# Tuning a minibinder against a Hymenobacter DUF4440 protein

The starting design is a 68-residue minibinder that lays its second helix across its target, a DUF4440 domain-containing protein from Hymenobacter. Every structure here, and every verdict on whether binding rises, falls or holds, is computed rather than measured.

Target: MKSVASSPTPSAPAAAVLASIEQLETRLRLAQLAADVPALAELLADDLLFADMQGRLVGKAEDLEAHRSGLLRITAARPLQQLVRVLNETTAVASVLADMEGTAAGQPFHQQVRYLRVWARQAGHWRMVAGHVTTVVVPEG

Starting design: MIFIPKVKNEEELESVVKYLFKAYRKFKKEMIKENGNSKYTQAPINQAIFYIAYVILKLKKQLKKKKQ

A model of the two together, with the target as the first chain:
Amino acid sequence: MKSVASSPTPSAPAAAVLASIEQLETRLRLAQLAADVPALAELLADDLLFADMQGRLVGKAEDLEAHRSGLLRITAARPLQQLVRVLNETTAVASVLADMEGTAAGQPFHQQVRYLRVWARQAGHWRMVAGHVTTVVVPEG
Amino acid sequence: MIFIPKVKNEEELESVVKYLFKAYRKFKKEMIKENGNSKYTQAPINQAIFYIAYVILKLKKQLKKKKQ
């Protein structure tokens, strides 16, 4: 029997959490693109702490209403970088640099942003419990 | 602290929104005229429209409470 000696390998629990978070980030992105309010409601914690680009707290109900009403419509969401740090079997942090397009209040936008999201598993269900989004402007050249 | 004006009815909400979009269009035009149309110019323009969307969401919530 051969062994893979001296190669660092993440623990099996950490690898499983990492895979789960990667799936959750994909599910969240797809739900945003589809304005899928039921899916978003399953992914967001009821007591979500989300800070927008101006530092204002936006709760779950307000986020869902923005999608449901069409006040925010995301038409493209292209992840450019995704980093996941597994803290334990029930908690992870994701940093996602994304190129976003859509409309807000009927006006088109195209903006790079960075999300920082905290995912926690509570009673067997992973939910986003906290997050922040900020504008990213990369110097040209 | 974010200041959201109080509105008594849909007519007042529409008036506030109309004012905000008028200011937004002027701001966008001046930003592009002064700085060109690049991602550095687009970022503050996008921030302005996201703020307007946020205000609309809050104002509609005010009117929902009054109907209950």
């Amino acid at each position: 029997m051969k062994s893979v000696a001296s190669s660092p390998t993440p623990s099996a629990p950490a690898a499983a959490v990492l895979a789960s978070i990667e799936q959750l980030e994909t599910r969240l992105r797809l739900a945003q693109l589809a304005a899928d309010v039921p899916a978003l409601a399953e992914l967001l914690a009821d007591d979500l702490l989300f800070a927008d680009m101006q530092g204002r707290l936006v709760g779950k109900a307000e986020d869902l209403e923005a999608h449901r009403s069409g006040l925010l419509r995301i038409t493209a969401a292209r992840p450019l970088q995704q980093l996941v740090r597994v803290l334990n079997e029930t908690t992870a942090v994701a940093s996602v640099l994304a190129d976003m397009e859509g409309t807000a209040a009927g006006q088109p936008f195209h903006q790079q942003v960075r999300y920082l999201r905290v995912w926690a598993r509570q009673a067997g269900h992973w939910r986003m419990v906290a997050g922040h989004v900020t504008t990213v402007v990369v110097p040209e050249g | 602290m974010i200041f959201i004006p109080k509105v008594k009815n849909e007519e007042e909400l529409e008036s506030v929104v109309k004012y905000l979009f008028k200011a937004y269009r002027k701001f966008k035009k001046e930003m592009i005229k002064e700085n060109g149309n690049s991602k550095y110019t687009q970022a503050p323009i996008n921030q302005a429209i996201f703020y307007i969307a946020y205000v609309i969401l809050k104002l509609k919530k005010q009117l929902k409470k009054k109907k209950q």

In the middle of that helix, binder I49, F50, A53, I56 and L57 cover a nonpolar patch that includes target M53, L71, A104 and F109. Binder N46 and Q47 form hydrogen bonds on one side, while binder K58 pairs with target E62 on the other. From the first helix, binder F21 and Y24 reach target Q107. Each new design is built from the best so far, called the reference, and compared with it.

## F21->L

What does F21->L do to binding?

Prediction: It strengthens binding, and this design becomes the reference.

The ring in the first helix rests against target A105 and Q107, which the smaller leucine only grazes. Binder N46 also loses its contact with target F109. These thinner contacts do not explain the gain.

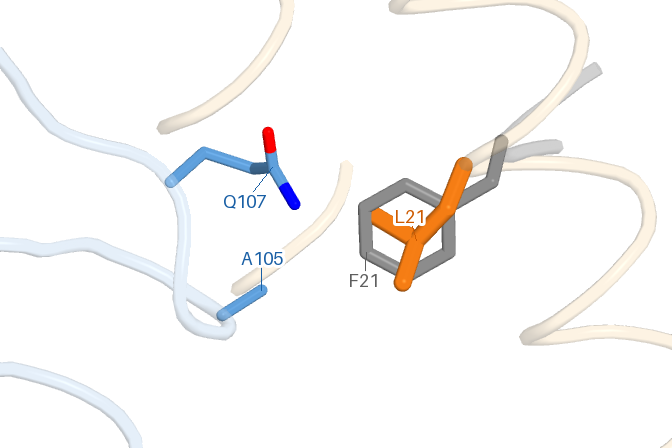
F21->L beside target A105 and Q107, with the old side chain gray, the new one orange and target residues blue. In every panel, a dashed line is a polar contact in that particular model; the text follows the consensus of the predictions, so the two can differ.

## F50->A

Does F50->A undermine what the reference already does well?

Prediction: Yes, severely, so F50 stays.

From the middle of the second helix, phenylalanine spans target M53, A104 and F109. Alanine reaches only target M53, probably leaving the patch poorly covered despite new packing between binder Q47 and target T135.

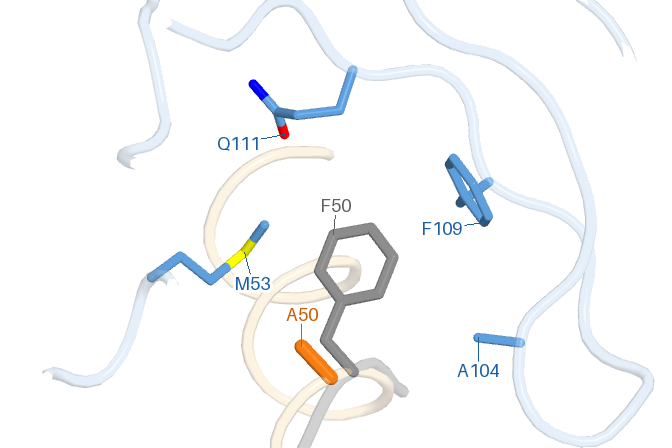
F50->A among target M53, A104 and F109.

## Y40->R, Q42->L and Y54->E

Do Y40->R, Q42->L and Y54->E make a better, worse or equivalent binder?

Prediction: A far worse binder, and the reference stands.

In the reference, binder Y40 leans on target V137, binder Q42 skims target H110 and Q111, and binder Y54 lies against target R56 and V58. The mutant cannot be placed reliably. Trading aromatic surface for charges may be costly, but no single mutation can be blamed.

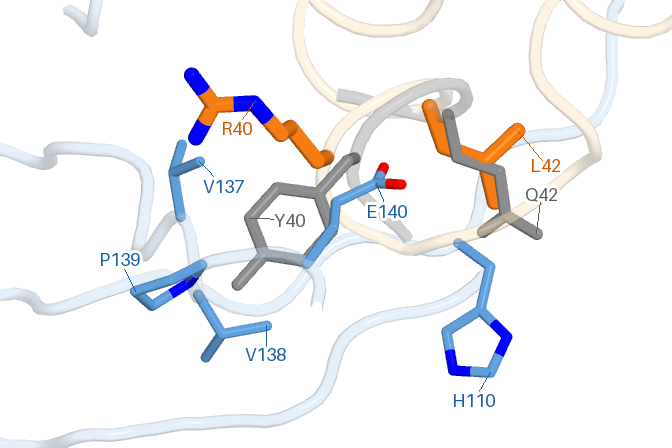
Y40->R and Q42->L near target H110, V137 and E140.

## Q47->N, I49->L and Y54->F

How do Q47->N, I49->L and Y54->F rate: helpful, harmful or neutral?

Prediction: Neutral, and none is carried forward.

The shorter asparagine loses glutamine's hydrogen bond to target T135. Leucine keeps isoleucine's contacts with target A104 and Q107, while phenylalanine holds target R56 but lets go of target V58. Together these losses appear tolerable.

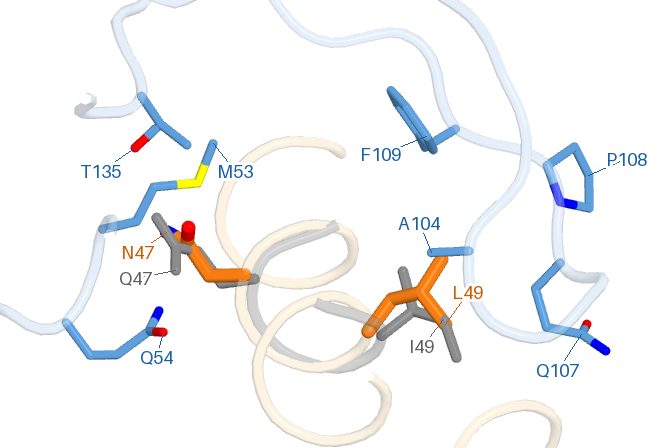
I49->L and Q47->N with target M53, A104, Q107 and T135.

## I2->L, F50->N and K61->E

Can a design with I2->L, F50->N and K61->E out-bind the reference?

Prediction: No, it falls far short and is dropped.

Beforehand, binder I2 touches target R56 from a loop, binder F50 covers the nonpolar patch, and binder K61 forms a salt bridge with target E62. Afterward, no dependable arrangement emerges. A polar amide on the patch and a carboxylate facing another carboxylate are both plausible causes.

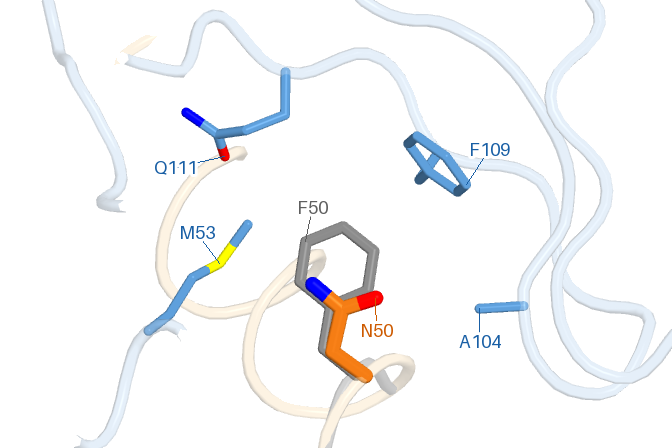
F50->N laid onto the earlier design's pose, near target M53, A104 and F109.

## Q47->E

What happens to binding with Q47->E?

Prediction: It grows stronger, and E47 joins L21 in the reference.

Glutamate keeps the hydrogen bond to target T135 and adds packing against target M53 and T135. Binder N46 also regains target F109. With glutamine's reach and a negative charge, glutamate may be a better acceptor for the threonine hydroxyl.

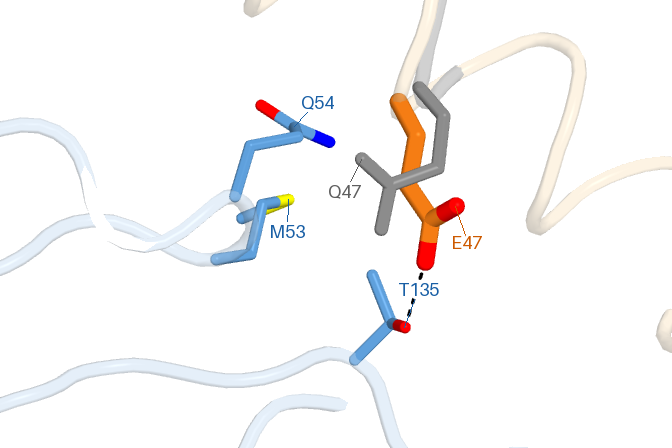
Q47->E beside target M53, Q54 and T135.

## N46->W, Y51->K and I56->E

Do N46->W, Y51->K and I56->E undercut the reference's strengths?

Prediction: Yes, badly, and all are discarded.

Binder N46 normally hydrogen-bonds to target Q111 and the backbone of target H110, binder Y51 meets target R56, and binder I56 meets target L71. The mutant's position is uncertain, and each change is suspect. Tryptophan replaces a compact amide, lysine brings positive charge toward an arginine, and glutamate puts charge beside a leucine.

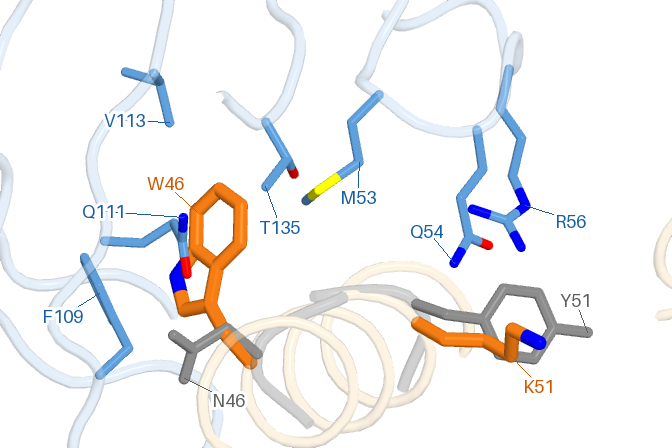
N46->W and Y51->K near target R56, F109 and Q111.

## I49->L

Is the design with I49->L alone better, worse or equivalent?

Prediction: Equivalent, so the reference is unchanged.

Leucine sits against target A104 and Q107 as isoleucine does, although binder N46 slips off target F109. The site seems indifferent to where a side chain of this size branches.

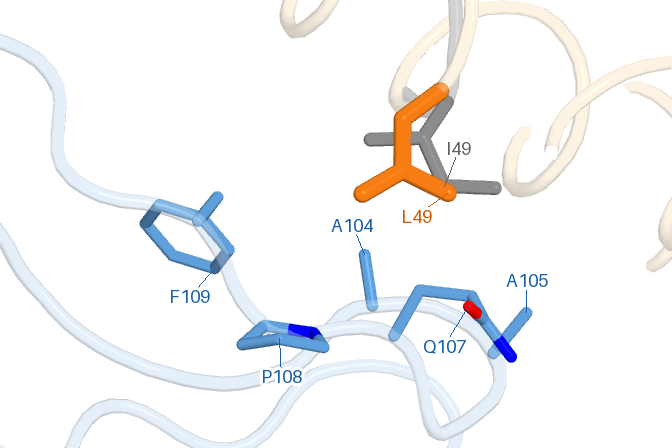
I49->L beside target A104, Q107 and F109.

## I49->V, F50->V and Y54->F

Do I49->V, F50->V and Y54->F help, hurt or make no difference?

Prediction: They make little difference and are not adopted.

Binder V49 keeps target A104 and Q107, but binder V50 retains only target M53. The ring at binder position 54 keeps target V58 and exchanges target R56 for A66. Elsewhere, binder Y51 gains target Q54, binder A53 gains target A104, and binder K61 loses its salt bridge.

Compare the heavy cost of F50->A. Valine's extra nonpolar bulk, the new neighboring contacts, or both may compensate for the missing ring.

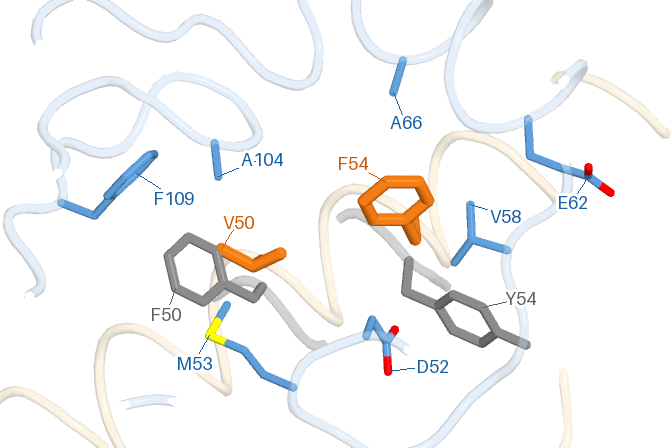
Y54->F and F50->V with target M53, V58, A66 and F109.

## V7->I

Can the V7->I design bind more tightly than the reference?

Prediction: No, it ties, and V7 remains.

Neither side chain makes lasting contact with the target from this binder loop, so the added carbon presumably has nothing there to grip.

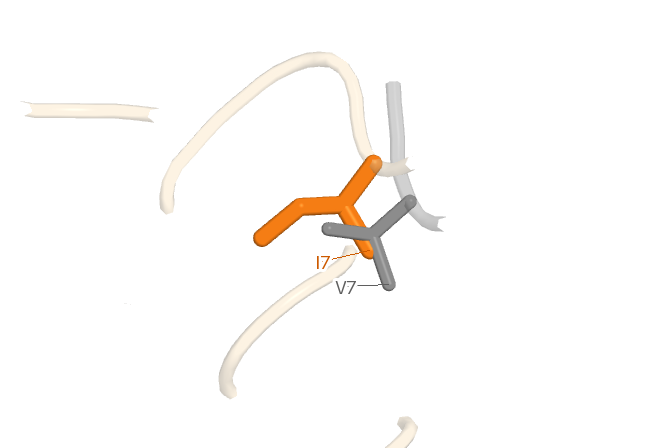
V7->I, with no target residue close enough to draw.

## F3->D

What does F3->D do to binding?

Prediction: Nothing notable; binding holds steady and F3 is retained.

Replacing a ring with an acid is chemically drastic, but neither residue steadily engages the target from this loop, which probably explains the tolerance.

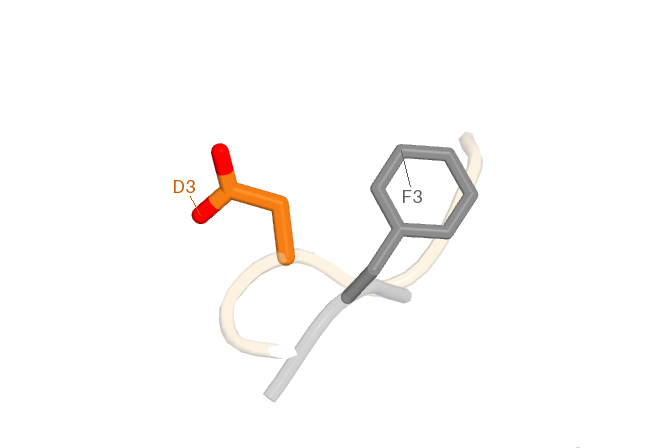
F3->D, with no target residue near enough to show.

## K61->R

Does K61->R undermine the reference's hold on the target?

Prediction: No, it keeps pace, though it is not carried forward.

Late in the second helix, arginine preserves lysine's salt bridge with target E62 and adds packing against it. Either positive side chain seems sufficient.

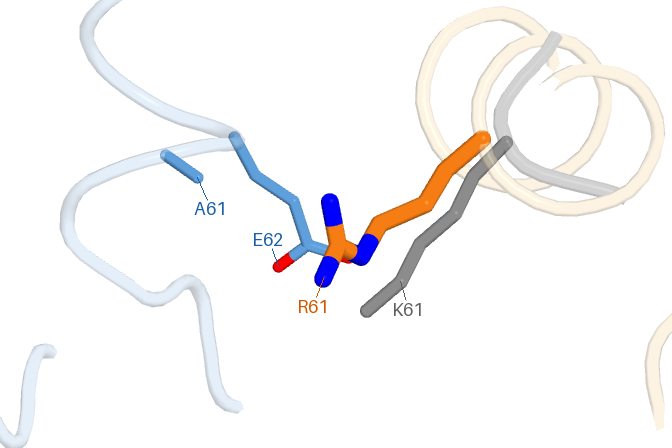
K61->R next to target A61 and E62.

## I49->Y

Does I49->Y give a better binder, a worse one or an equivalent?

Prediction: A much worse one, which is set aside.

Isoleucine fits against target A104 and Q107, whereas the tyrosine design finds no convincing placement. Since leucine and valine keep those contacts, the large ring is probably too bulky.

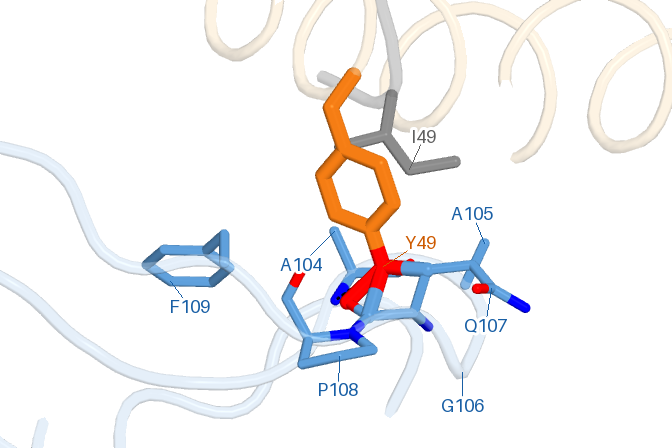
I49->Y beside target A104, G106 and Q107.

## Y51->F

How does Y51->F rate: helpful, harmful or neutral?

Prediction: Harmful, so Y51 stays.

Tyrosine lies against target R56, but without its hydroxyl the ring hardly reaches it. Binder E47 also loses its packing against target T135. The hydroxyl may help seat the ring, although no hydrogen bond is seen.

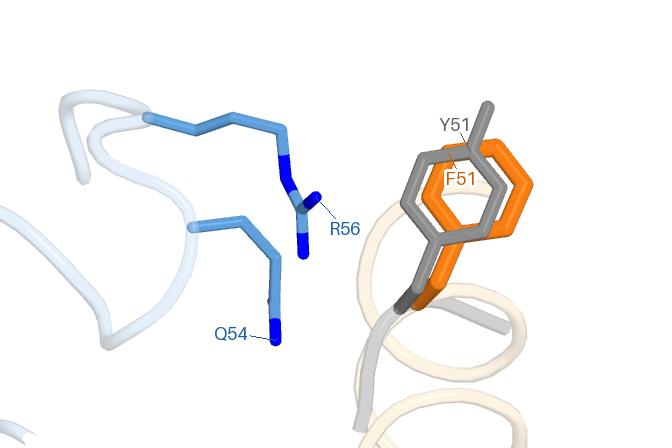
Y51->F near target Q54 and R56.

## K58->W

Can the K58->W design out-bind the reference?

Prediction: No, it falls short, and K58 is kept.

Lysine rests against target E62 and forms a salt bridge with it. Tryptophan makes no persistent target contact, and binder Y51 loses target R56. The missing charge pair is a likely cause.

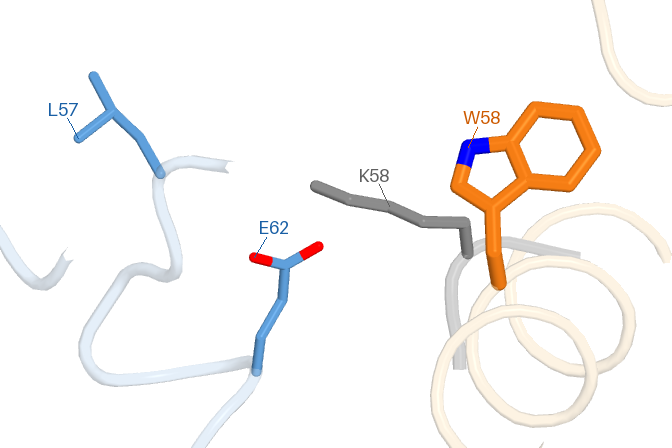
K58->W near target L57 and E62.

## Y40->E, I49->L and K60->R

What do Y40->E, I49->L and K60->R do to binding?

Prediction: They strengthen it, and all three enter the reference.

Binder E40 still touches target V137, and binder L49 still meets target A104 and Q107. Binder R60 brushes target L71 as well as target S69, which lysine also grazes. Binder N46 loses target F109. These small shifts do not explain the gain. Because I49->L alone is neutral, the benefit presumably involves one or both of its companions.

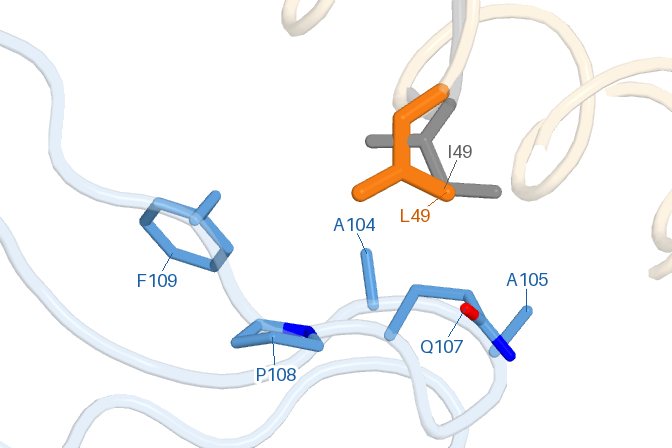
I49->L with target A104, Q107 and F109.

## What this target wants from a binder

The best design carries F21->L, Y40->E, Q47->E, I49->L and K60->R. It is predicted to bind far better than the start, with a confidently modelled interface.

Final design: MIFIPKVKNEEELESVVKYLLKAYRKFKKEMIKENGNSKETQAPINEALFYIAYVILKLRKQLKKKKQ

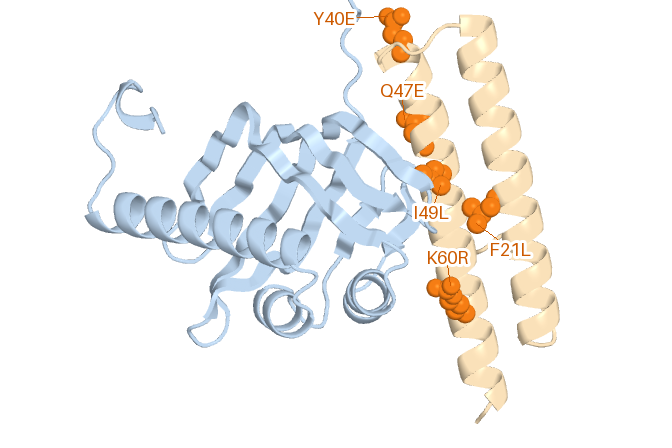
The whole final complex, with the target pale blue, the binder pale orange and side chains that differ from the start as orange spheres.

The predictions favor a helix with a nonpolar center. Binder position 50 suits phenylalanine against target M53, A104 and F109, with valine tolerated in one combination. Binder position 49 suits a modest aliphatic side chain, while binder A53, I56 and L57 cover target L71.

Around that center, they favor glutamate at binder position 47 facing target T135, tyrosine at 51 against target R56, and lysine at 58 opposite target E62. Leucine is preferred to phenylalanine at binder position 21, while E40 and R60 are supported only as part of a set. The best design also keeps hydrogen-bonding N46, a ring at 54 and a positive charge at 61, though the need for each is not isolated.

The predictions argue against alanine at binder position 50, tyrosine at 49, phenylalanine at 51 and tryptophan at 58. They also disfavor combinations that put polar or charged side chains in place of the central packing residues.